# Interface mutations in a nanobody directed at a HEAT repeat protein

The site on this HEAT repeat domain-containing protein from an Acidobacteriota bacterium posed a problem of mixed chemistry. Its helices presented leucine, isoleucine and valine beside acidic and basic residues, so a binder had to cover nonpolar surface while accommodating nearby charges.

Target sequence: MTWTGQLDQPSGEVVAALLDALMHDPNVNVRLATIDALERFATREEVKRGTIQAVQRQPSPLVQIALIDFMVKTNERESVPALQRLAMDPQVNDAVRARAAWGLQQLG

Starting nanobody (VHH): DVQLQASGGGSVQAGGSLRLSCVASQNISSAYFIGWYRQVPGSQRERVALIYGSLTLYAGSVEGRFTISRDNAKNSIYLQMNNLKPEDSAVYYCRASGINDYWGQGTQVTVSS

Structure prediction before any mutation:
Amino acid sequence: MTWTGQLDQPSGEVVAALLDALMHDPNVNVRLATIDALERFATREEVKRGTIQAVQRQPSPLVQIALIDFMVKTNERESVPALQRLAMDPQVNDAVRARAAWGLQQLG
Amino acid sequence: DVQLQASGGGSVQAGGSLRLSCVASQNISSAYFIGWYRQVPGSQRERVALIYGSLTLYAGSVEGRFTISRDNAKNSIYLQMNNLKPEDSAVYYCRASGINDYWGQGTQVTVSS
Repeated sequence: MTWTGQLDQPSGEVVAALLDALMHDPNVNVRLATIDALERFATREEVKRGTIQAVQRQPSPLVQIALIDFMVKTNERESVPALQRLAMDPQVNDAVRARAAWGLQQLG
Repeated sequence: DVQLQASGGGSVQAGGSLRLSCVASQNISSAYFIGWYRQVPGSQRERVALIYGSLTLYAGSVEGRFTISRDNAKNSIYLQMNNLKPEDSAVYYCRASGINDYWGQGTQVTVSS
């Protein structure tokens, strides 16, 4: 009997679940916890794309600031265009704009 | 390097109050998340309160009862805990997170019924 497991499949399912929670969970504390959990997967392409999408769509300034810190800590340079948009948008929370500007200095 | 020293834990009857304090060894930038977490043995740490500038967030189980605050002049972080319940019993940890991540050593809170 041959047993063929894909060791990366469980990680892919975990990452998909975390990104789904980050985008859709109604609880801000859950969304913040998913960002902490995503740190170990930061080099995966889907995490890079998912966090860039999330930072632009979050209704909570706290989640946006946590995502900006995540991007700086993981040296996510693909986030620069999203951070530029946040830093220049007058409808974005003042603390988020300031943190985005800071993130651009760190990444740039 | 920043050291966080937590204190103010103790034993209290249900309905009582405690104020936790966390003193930093040096000034922590206002651009850090400041939080209080708690942990019961065998469980994961749970965030109970978070502050960033004027933005605050509480766990649903403590909202209306706990208040986080920060005194930058004293390099201090506080958690006022009112109307305590036995399920609030835990070790409470302060955390400062931003570009760096600092944790206090914890202080025990025990609430008896």

All structures were predicted, and every binding outcome was computed from them rather than measured. Residues were numbered sequentially along each chain, without an antibody numbering scheme.

## 1. F33Y and Y58Q

Computed binding went down sharply with F33Y (CDR1) and Y58Q (CDR2), and the starting design remained the current lead. Binder Phe33 had rested against target Leu62, Ile65 and Ala66, while Tyr58 hydrogen-bonded through its backbone to target Asn29. The variant could not be placed reliably, but an added hydroxyl may have suited that nonpolar patch poorly.

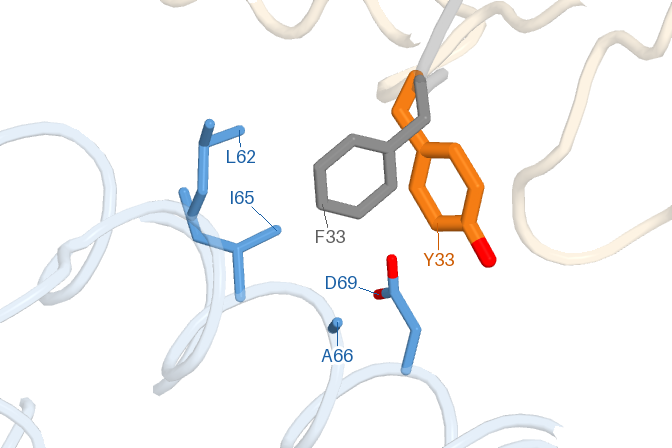
F33Y near target Leu62, Ile65, Ala66 and Asp69, with the old side chain gray, the new one orange and target residues blue. Each close-up shows one of several predicted models, with close polar atoms joined by dashes; the text follows the consensus of the predictions, so the two can differ.

## 2. L50T and Y52L

The CDR2 mutations L50T and Y52L were expected to hurt greatly and were discarded. Binder Leu50 had grazed target Leu32, and Tyr52 had covered target Ile65 and Ala95. No dependable complex emerged; both smaller side chains plausibly offered less nonpolar cover.

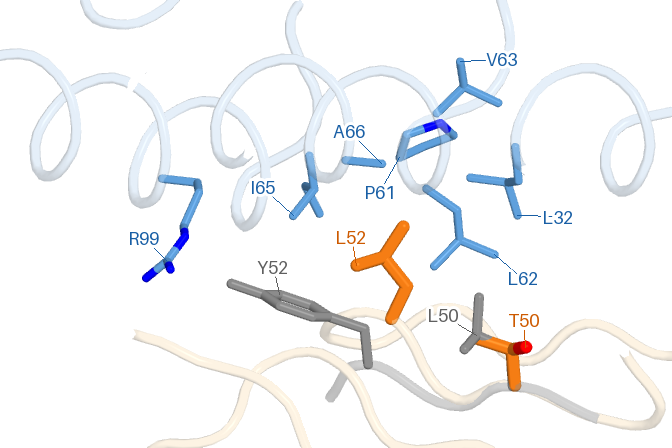
Y52L and L50T, overlaid on the earlier pose, near target Leu32, Leu62 and Ile65.

## 3. A31V and S54D

With A31V (CDR1) and S54D (CDR2), computed binding went up, making this variant the current lead. Binder Ala31 had only brushed target Arg99, whereas Val31 formed a backbone hydrogen bond to it. Binder Gly98 gained another, to target Lys73. Neither Ser54 nor Asp54 made steady contact. The new bonds suggested better-seated loops, though neither mutation could be credited alone.

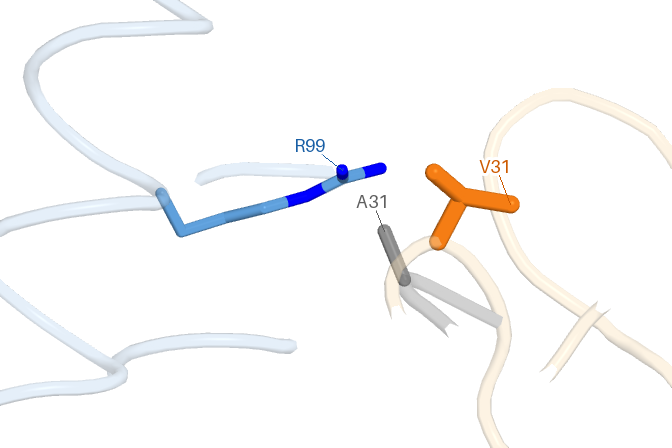
A31V beside target Arg99.

## 4. F33Y and I99L

Pairing F33Y with I99L (CDR3) drove computed binding far down, and the current lead stood. Binder Ile99 had lain against target Val72, Lys73 and Trp102. Leucine kept the hydrophobicity but moved the branch point; with the binding mode uncertain, its effect could not be separated from that of Tyr33.

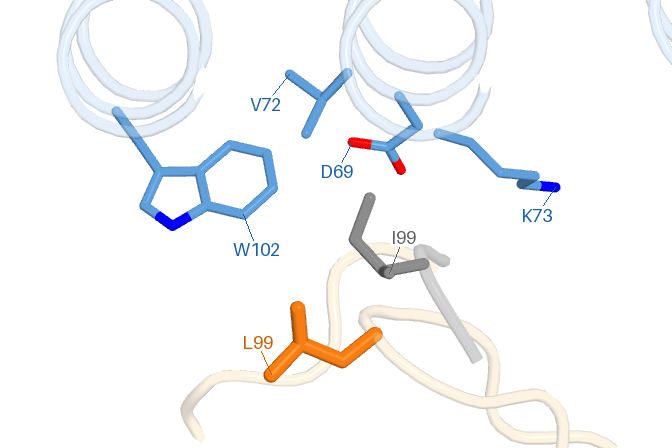
I99L, overlaid on the earlier pose, near target Val72, Lys73 and Trp102.

## 5. F33Y and L57I

F33Y with L57I (CDR2) was expected to hurt severely and was dropped. Binder Leu57 had fitted against target Val28, Asn29 and Leu62, sharing the last with Phe33. The model settled on no arrangement, perhaps because two contacts with the same leucine changed together.

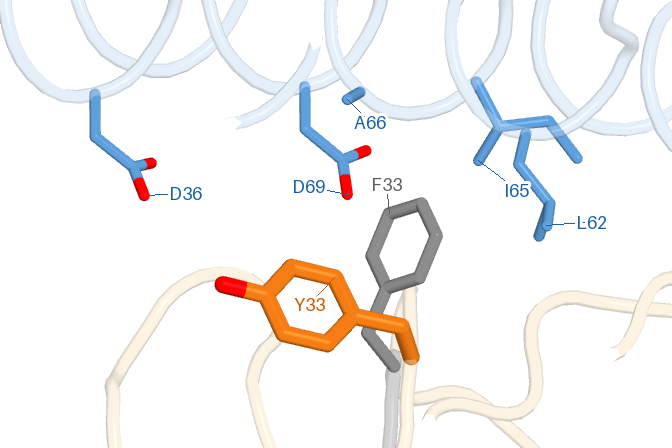
F33Y, overlaid on the earlier pose, near target Leu62, Ile65 and Ala66.

## 6. S97E and G98S

The CDR3 mutations S97E and G98S were expected to help and joined A31V and S54D in the current lead. Binder Ser97 had made no steady contact, while Glu97 sat near target Asp36, a normally unfavorable pairing of like charges. Ser98 lost the glycine's backbone bond to target Lys73 and only skimmed target Asp69, Lys73 and Arg99. These contacts did not explain the gain.

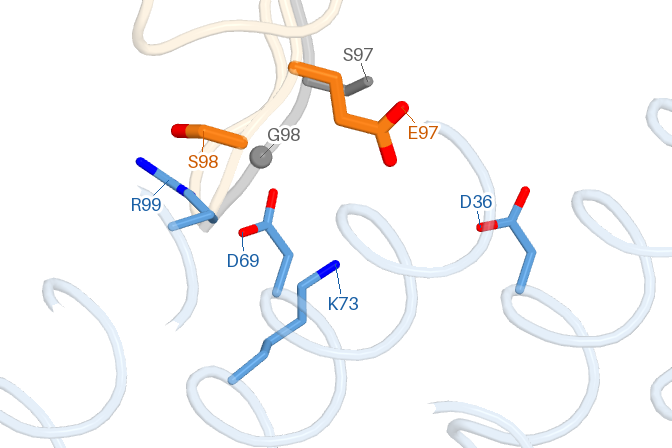
G98S and S97E near target Asp36, Asp69, Lys73 and Arg99.

## 7. L57I and I99V

Computed binding went down steeply for L57I with I99V, which were not retained. No trustworthy complex was predicted. Isoleucine branched closer to the backbone than binder Leu57, and valine was one carbon smaller than Ile99, so either may have loosened a nonpolar contact.

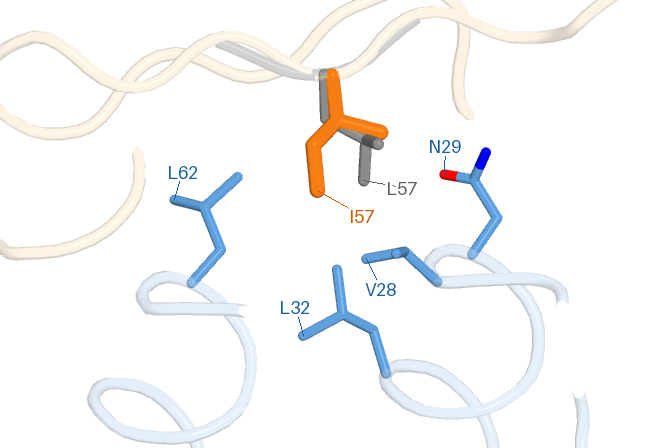
L57I, overlaid on the earlier pose, near target Val28, Asn29 and Leu62.

## 8. A59S and S98D

A59S (CDR2) and S98D were expected to hurt considerably, leaving the current lead unchanged. Binder Ala59 had lightly touched target Asn29. The variant's placement was unresolved, but Asp98 would have added negative charge beside binder Glu97 and near target Asp69, possibly outweighing attraction to target Lys73 and Arg99.

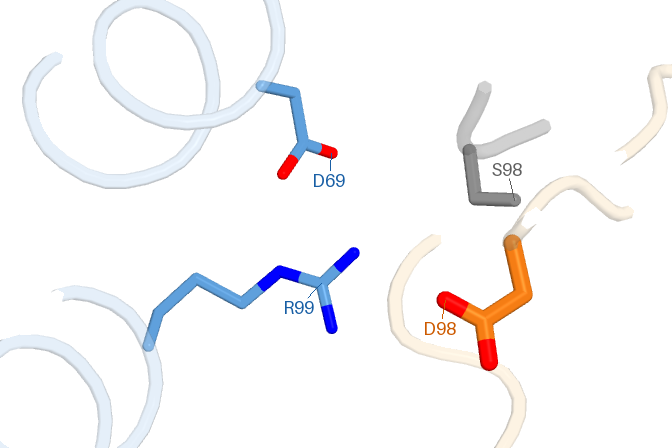
S98D, overlaid on the earlier pose, near target Asp69 and Arg99.

## 9. L57Y and I99V

L57Y with I99V sent computed binding far down and was set aside. Tyrosine put a bulky ring where binder Leu57 had met target Val28, Asn29 and Leu62, while valine shortened the side chain facing target Val72 and Trp102. The modelled complex was too uncertain to implicate either.

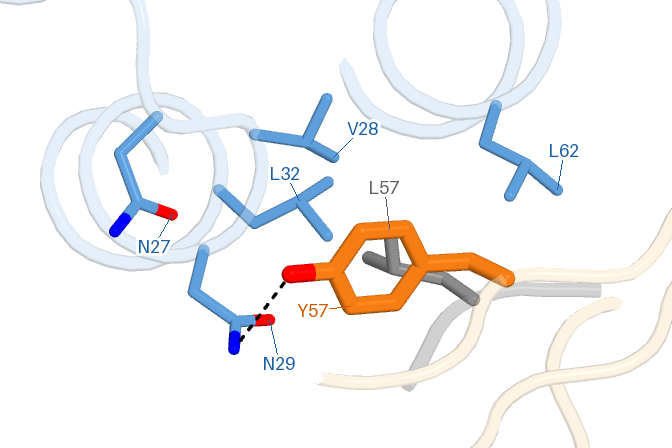
L57Y near target Val28, Asn29, Leu32 and Leu62.

## 10. F33W and L57P

Together, F33W and L57P were expected to hurt badly, and neither was kept. The variant had no well-defined position on the target. Tryptophan enlarged the ring facing target Leu62, Ile65 and Ala66, and proline may have distorted the backbone beside binder Tyr58.

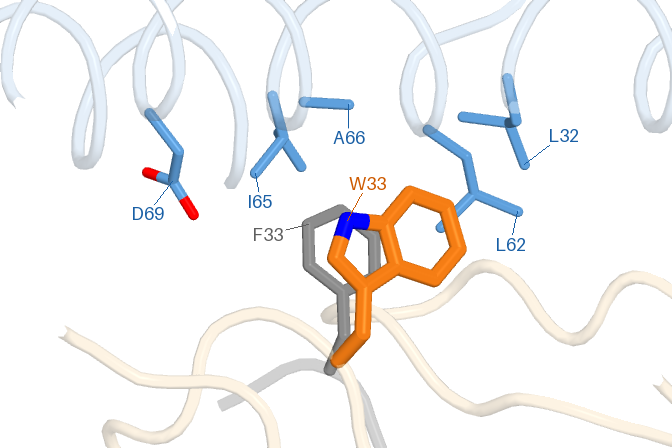
F33W, overlaid on the earlier pose, near target Leu62, Ile65 and Ala66.

## 11. Y32E and G53E

Computed binding went down heavily with Y32E (CDR1) and G53E (CDR2), so the current lead stayed. Neither binder Tyr32 nor Gly53 had steadily contacted the target, and the variant gave no reliable complex. Contacts thus offered no explanation, although added charge or altered loop shape might have contributed.

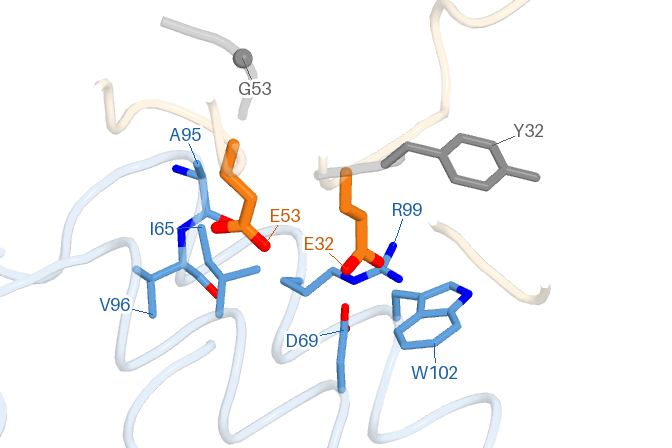
G53E and Y32E, overlaid on the earlier pose, near target Ile65, Asp69, Ala95 and Arg99.

## 12. F33Y and Y58G

F33Y with Y58G was expected to hurt markedly and was rejected. Its binding mode remained undetermined. Glycine could in principle have kept binder Tyr58's backbone bond to target Asn29, but its flexibility, or the hydroxyl on Tyr33, may have unsettled the interface.

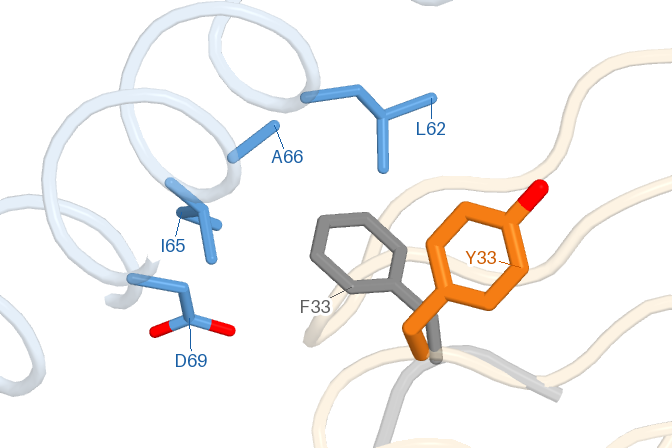
F33Y, overlaid on the earlier pose, near target Leu62, Ile65 and Ala66.

## 13. Y58N and S98D

A large drop in computed binding followed Y58N with S98D, and the current lead was retained. No credible arrangement was found. As in step 8, binder Asp98 may have been repelled by target Asp69, but the loss of the Tyr58 ring was another possible cause.

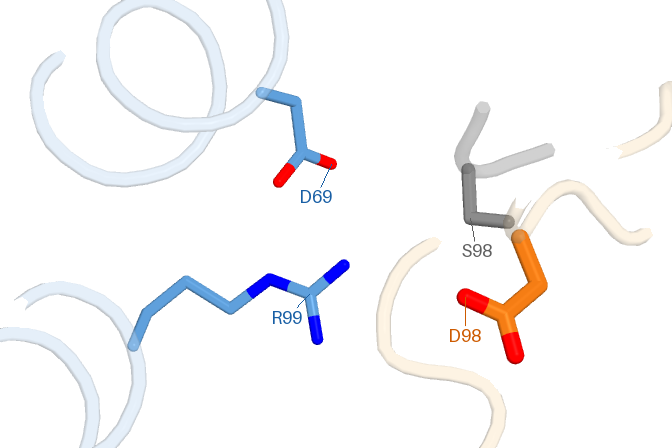
S98D, overlaid on the earlier pose, near target Asp69 and Arg99.

## 14. F33W and L57V

F33W and L57V took computed binding far down and were not adopted. Binder Trp33 preserved the phenylalanine's contacts and added a hydrogen bond to target Asp69, while Glu97 no longer sat near target Asp36. Val57 still reached target Val28 and Leu62 but lost Asn29. The apparent polar gains evidently did not compensate, perhaps because nonpolar fit suffered.

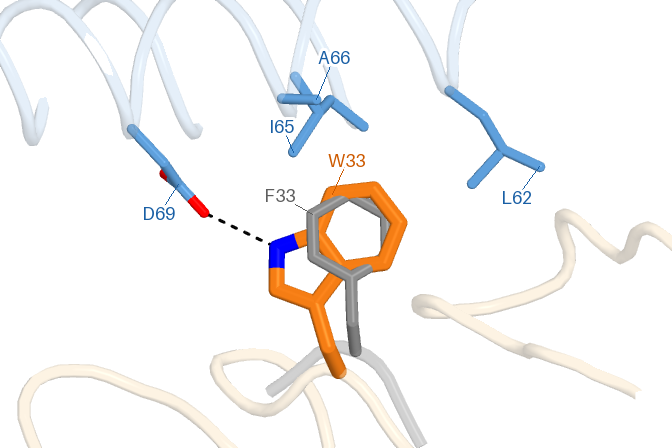
F33W near target Leu62, Ile65, Ala66 and Asp69.

## 15. Y52H and L57T

Y52H with L57T was expected to hurt substantially and was not carried forward. Binder His52 kept the tyrosine's contact with target Ile65, and Thr57 kept target Val28 and Leu62 but lost Asn29. Framework Arg47 gained a salt bridge to target Asp36. Smaller, more polar side chains probably covered the nonpolar surface less well.

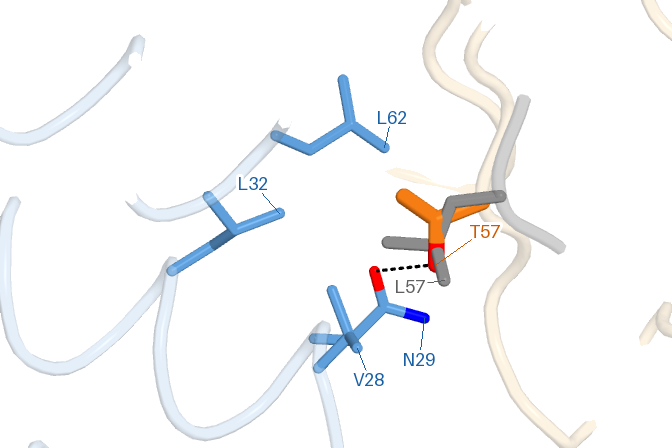
L57T near target Val28, Asn29, Leu32 and Leu62.

## 16. L50R and Y58F

For L50R with Y58F, computed binding went far down, and the current lead held. The variant could not be positioned with confidence. Arginine brought charge where binder Leu50 had grazed target Leu32, seemingly a harsher change than removing Tyr58's hydroxyl, although neither was tested alone.

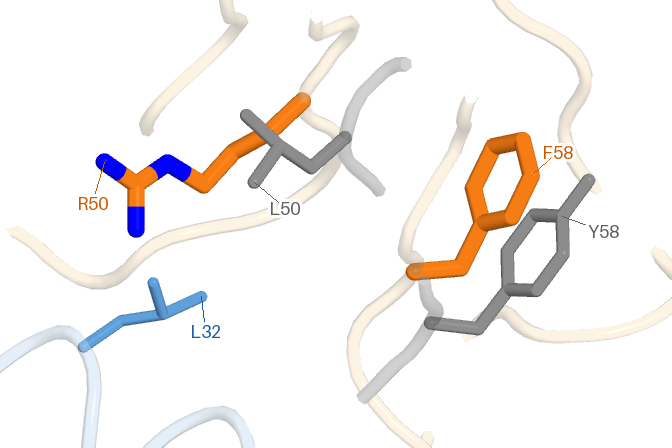
L50R and Y58F with target Leu32.

## 17. F33Y and L55W

F33Y and L55W (CDR2) were expected to hurt greatly and were abandoned. Binder Leu55 had nestled against target Pro61 and Leu62, where tryptophan may have been too large. However, this complex was ill-defined, like every other containing Tyr33, so Trp55 could not be judged separately.

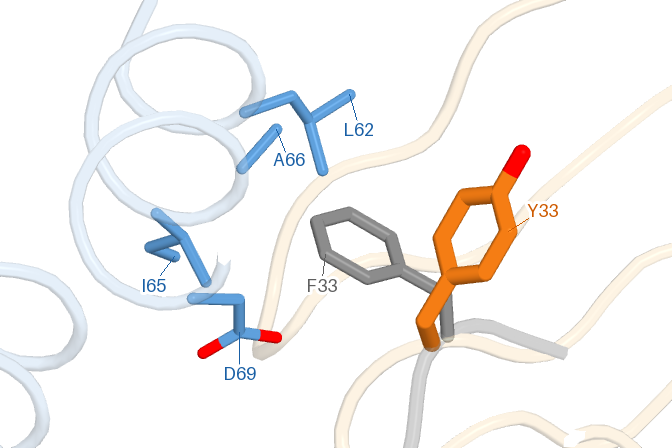
F33Y, overlaid on the earlier pose, near target Leu62, Ile65 and Ala66.

## 18. F33L and L55I

Computed binding went down sharply with F33L and L55I, which were discarded. Binder Leu33 lost target Ile65 and only brushed Leu62 and Ala66, whereas Ile55 kept the leucine's contacts. Binder Arg47 exchanged its hydrogen bond to target Asn29 for a salt bridge to Asp36, and Tyr52 regained target Ala95. Losing the phenyl ring's broad contact seemed the likeliest cause.

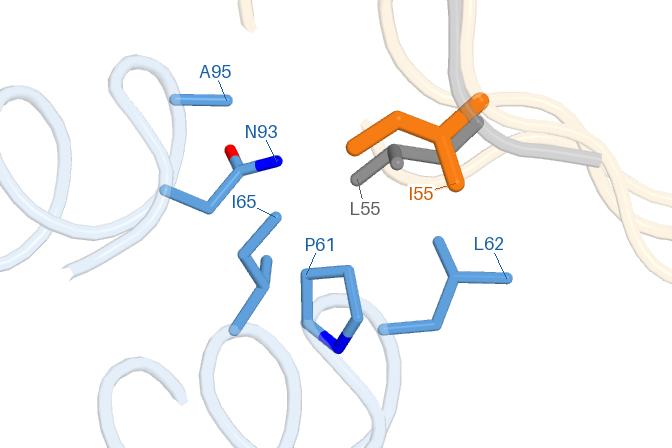
L55I near target Pro61, Leu62 and Ile65.

## The resulting design and what the predictions favored

The best design came from step 6 and carried A31V, S54D, S97E and G98S. Its predicted interface was confident, and its computed binding was far above that of the start.

Final sequence: DVQLQASGGGSVQAGGSLRLSCVASQNISSVYFIGWYRQVPGSQRERVALIYGDLTLYAGSVEGRFTISRDNAKNSIYLQMNNLKPEDSAVYYCRAESINDYWGQGTQVTVSS

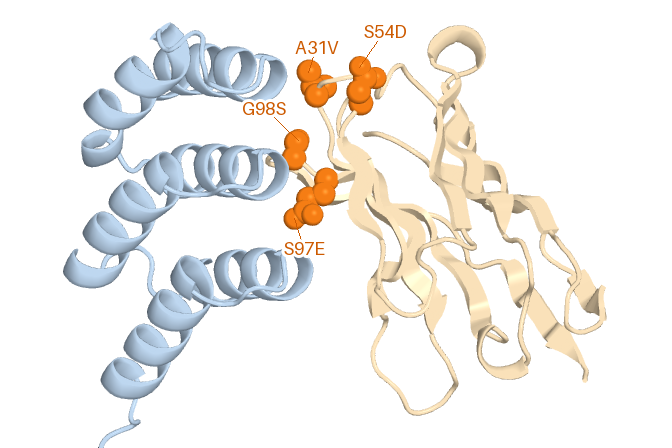
The whole final complex, with the target pale blue, the binder pale orange and side chains differing from the start as orange spheres.

The predictions favored closely fitted nonpolar side chains around target Leu62 and Ile65. On the binder, this meant a plain phenyl ring at 33, leucines at 55 and 57, and tyrosine at 52, with Ile99 covering target Val72 and Trp102. Binder Arg47 and the Tyr58 backbone supplied hydrogen bonds to target Asn29. Gains came only from pairs of peripheral mutations, at 31 and 54 and at 97 and 98.

The predictions disfavored variants that resized, rebranched or added polarity to the central side chains, replaced binder Leu50 or Tyr58, or introduced Asp98 or the Glu32 and Glu53 pair. Because mutations always came in pairs, each individual preference remained an inference. A new hydrogen bond or salt bridge did not rescue predicted binding where the nonpolar core had been altered.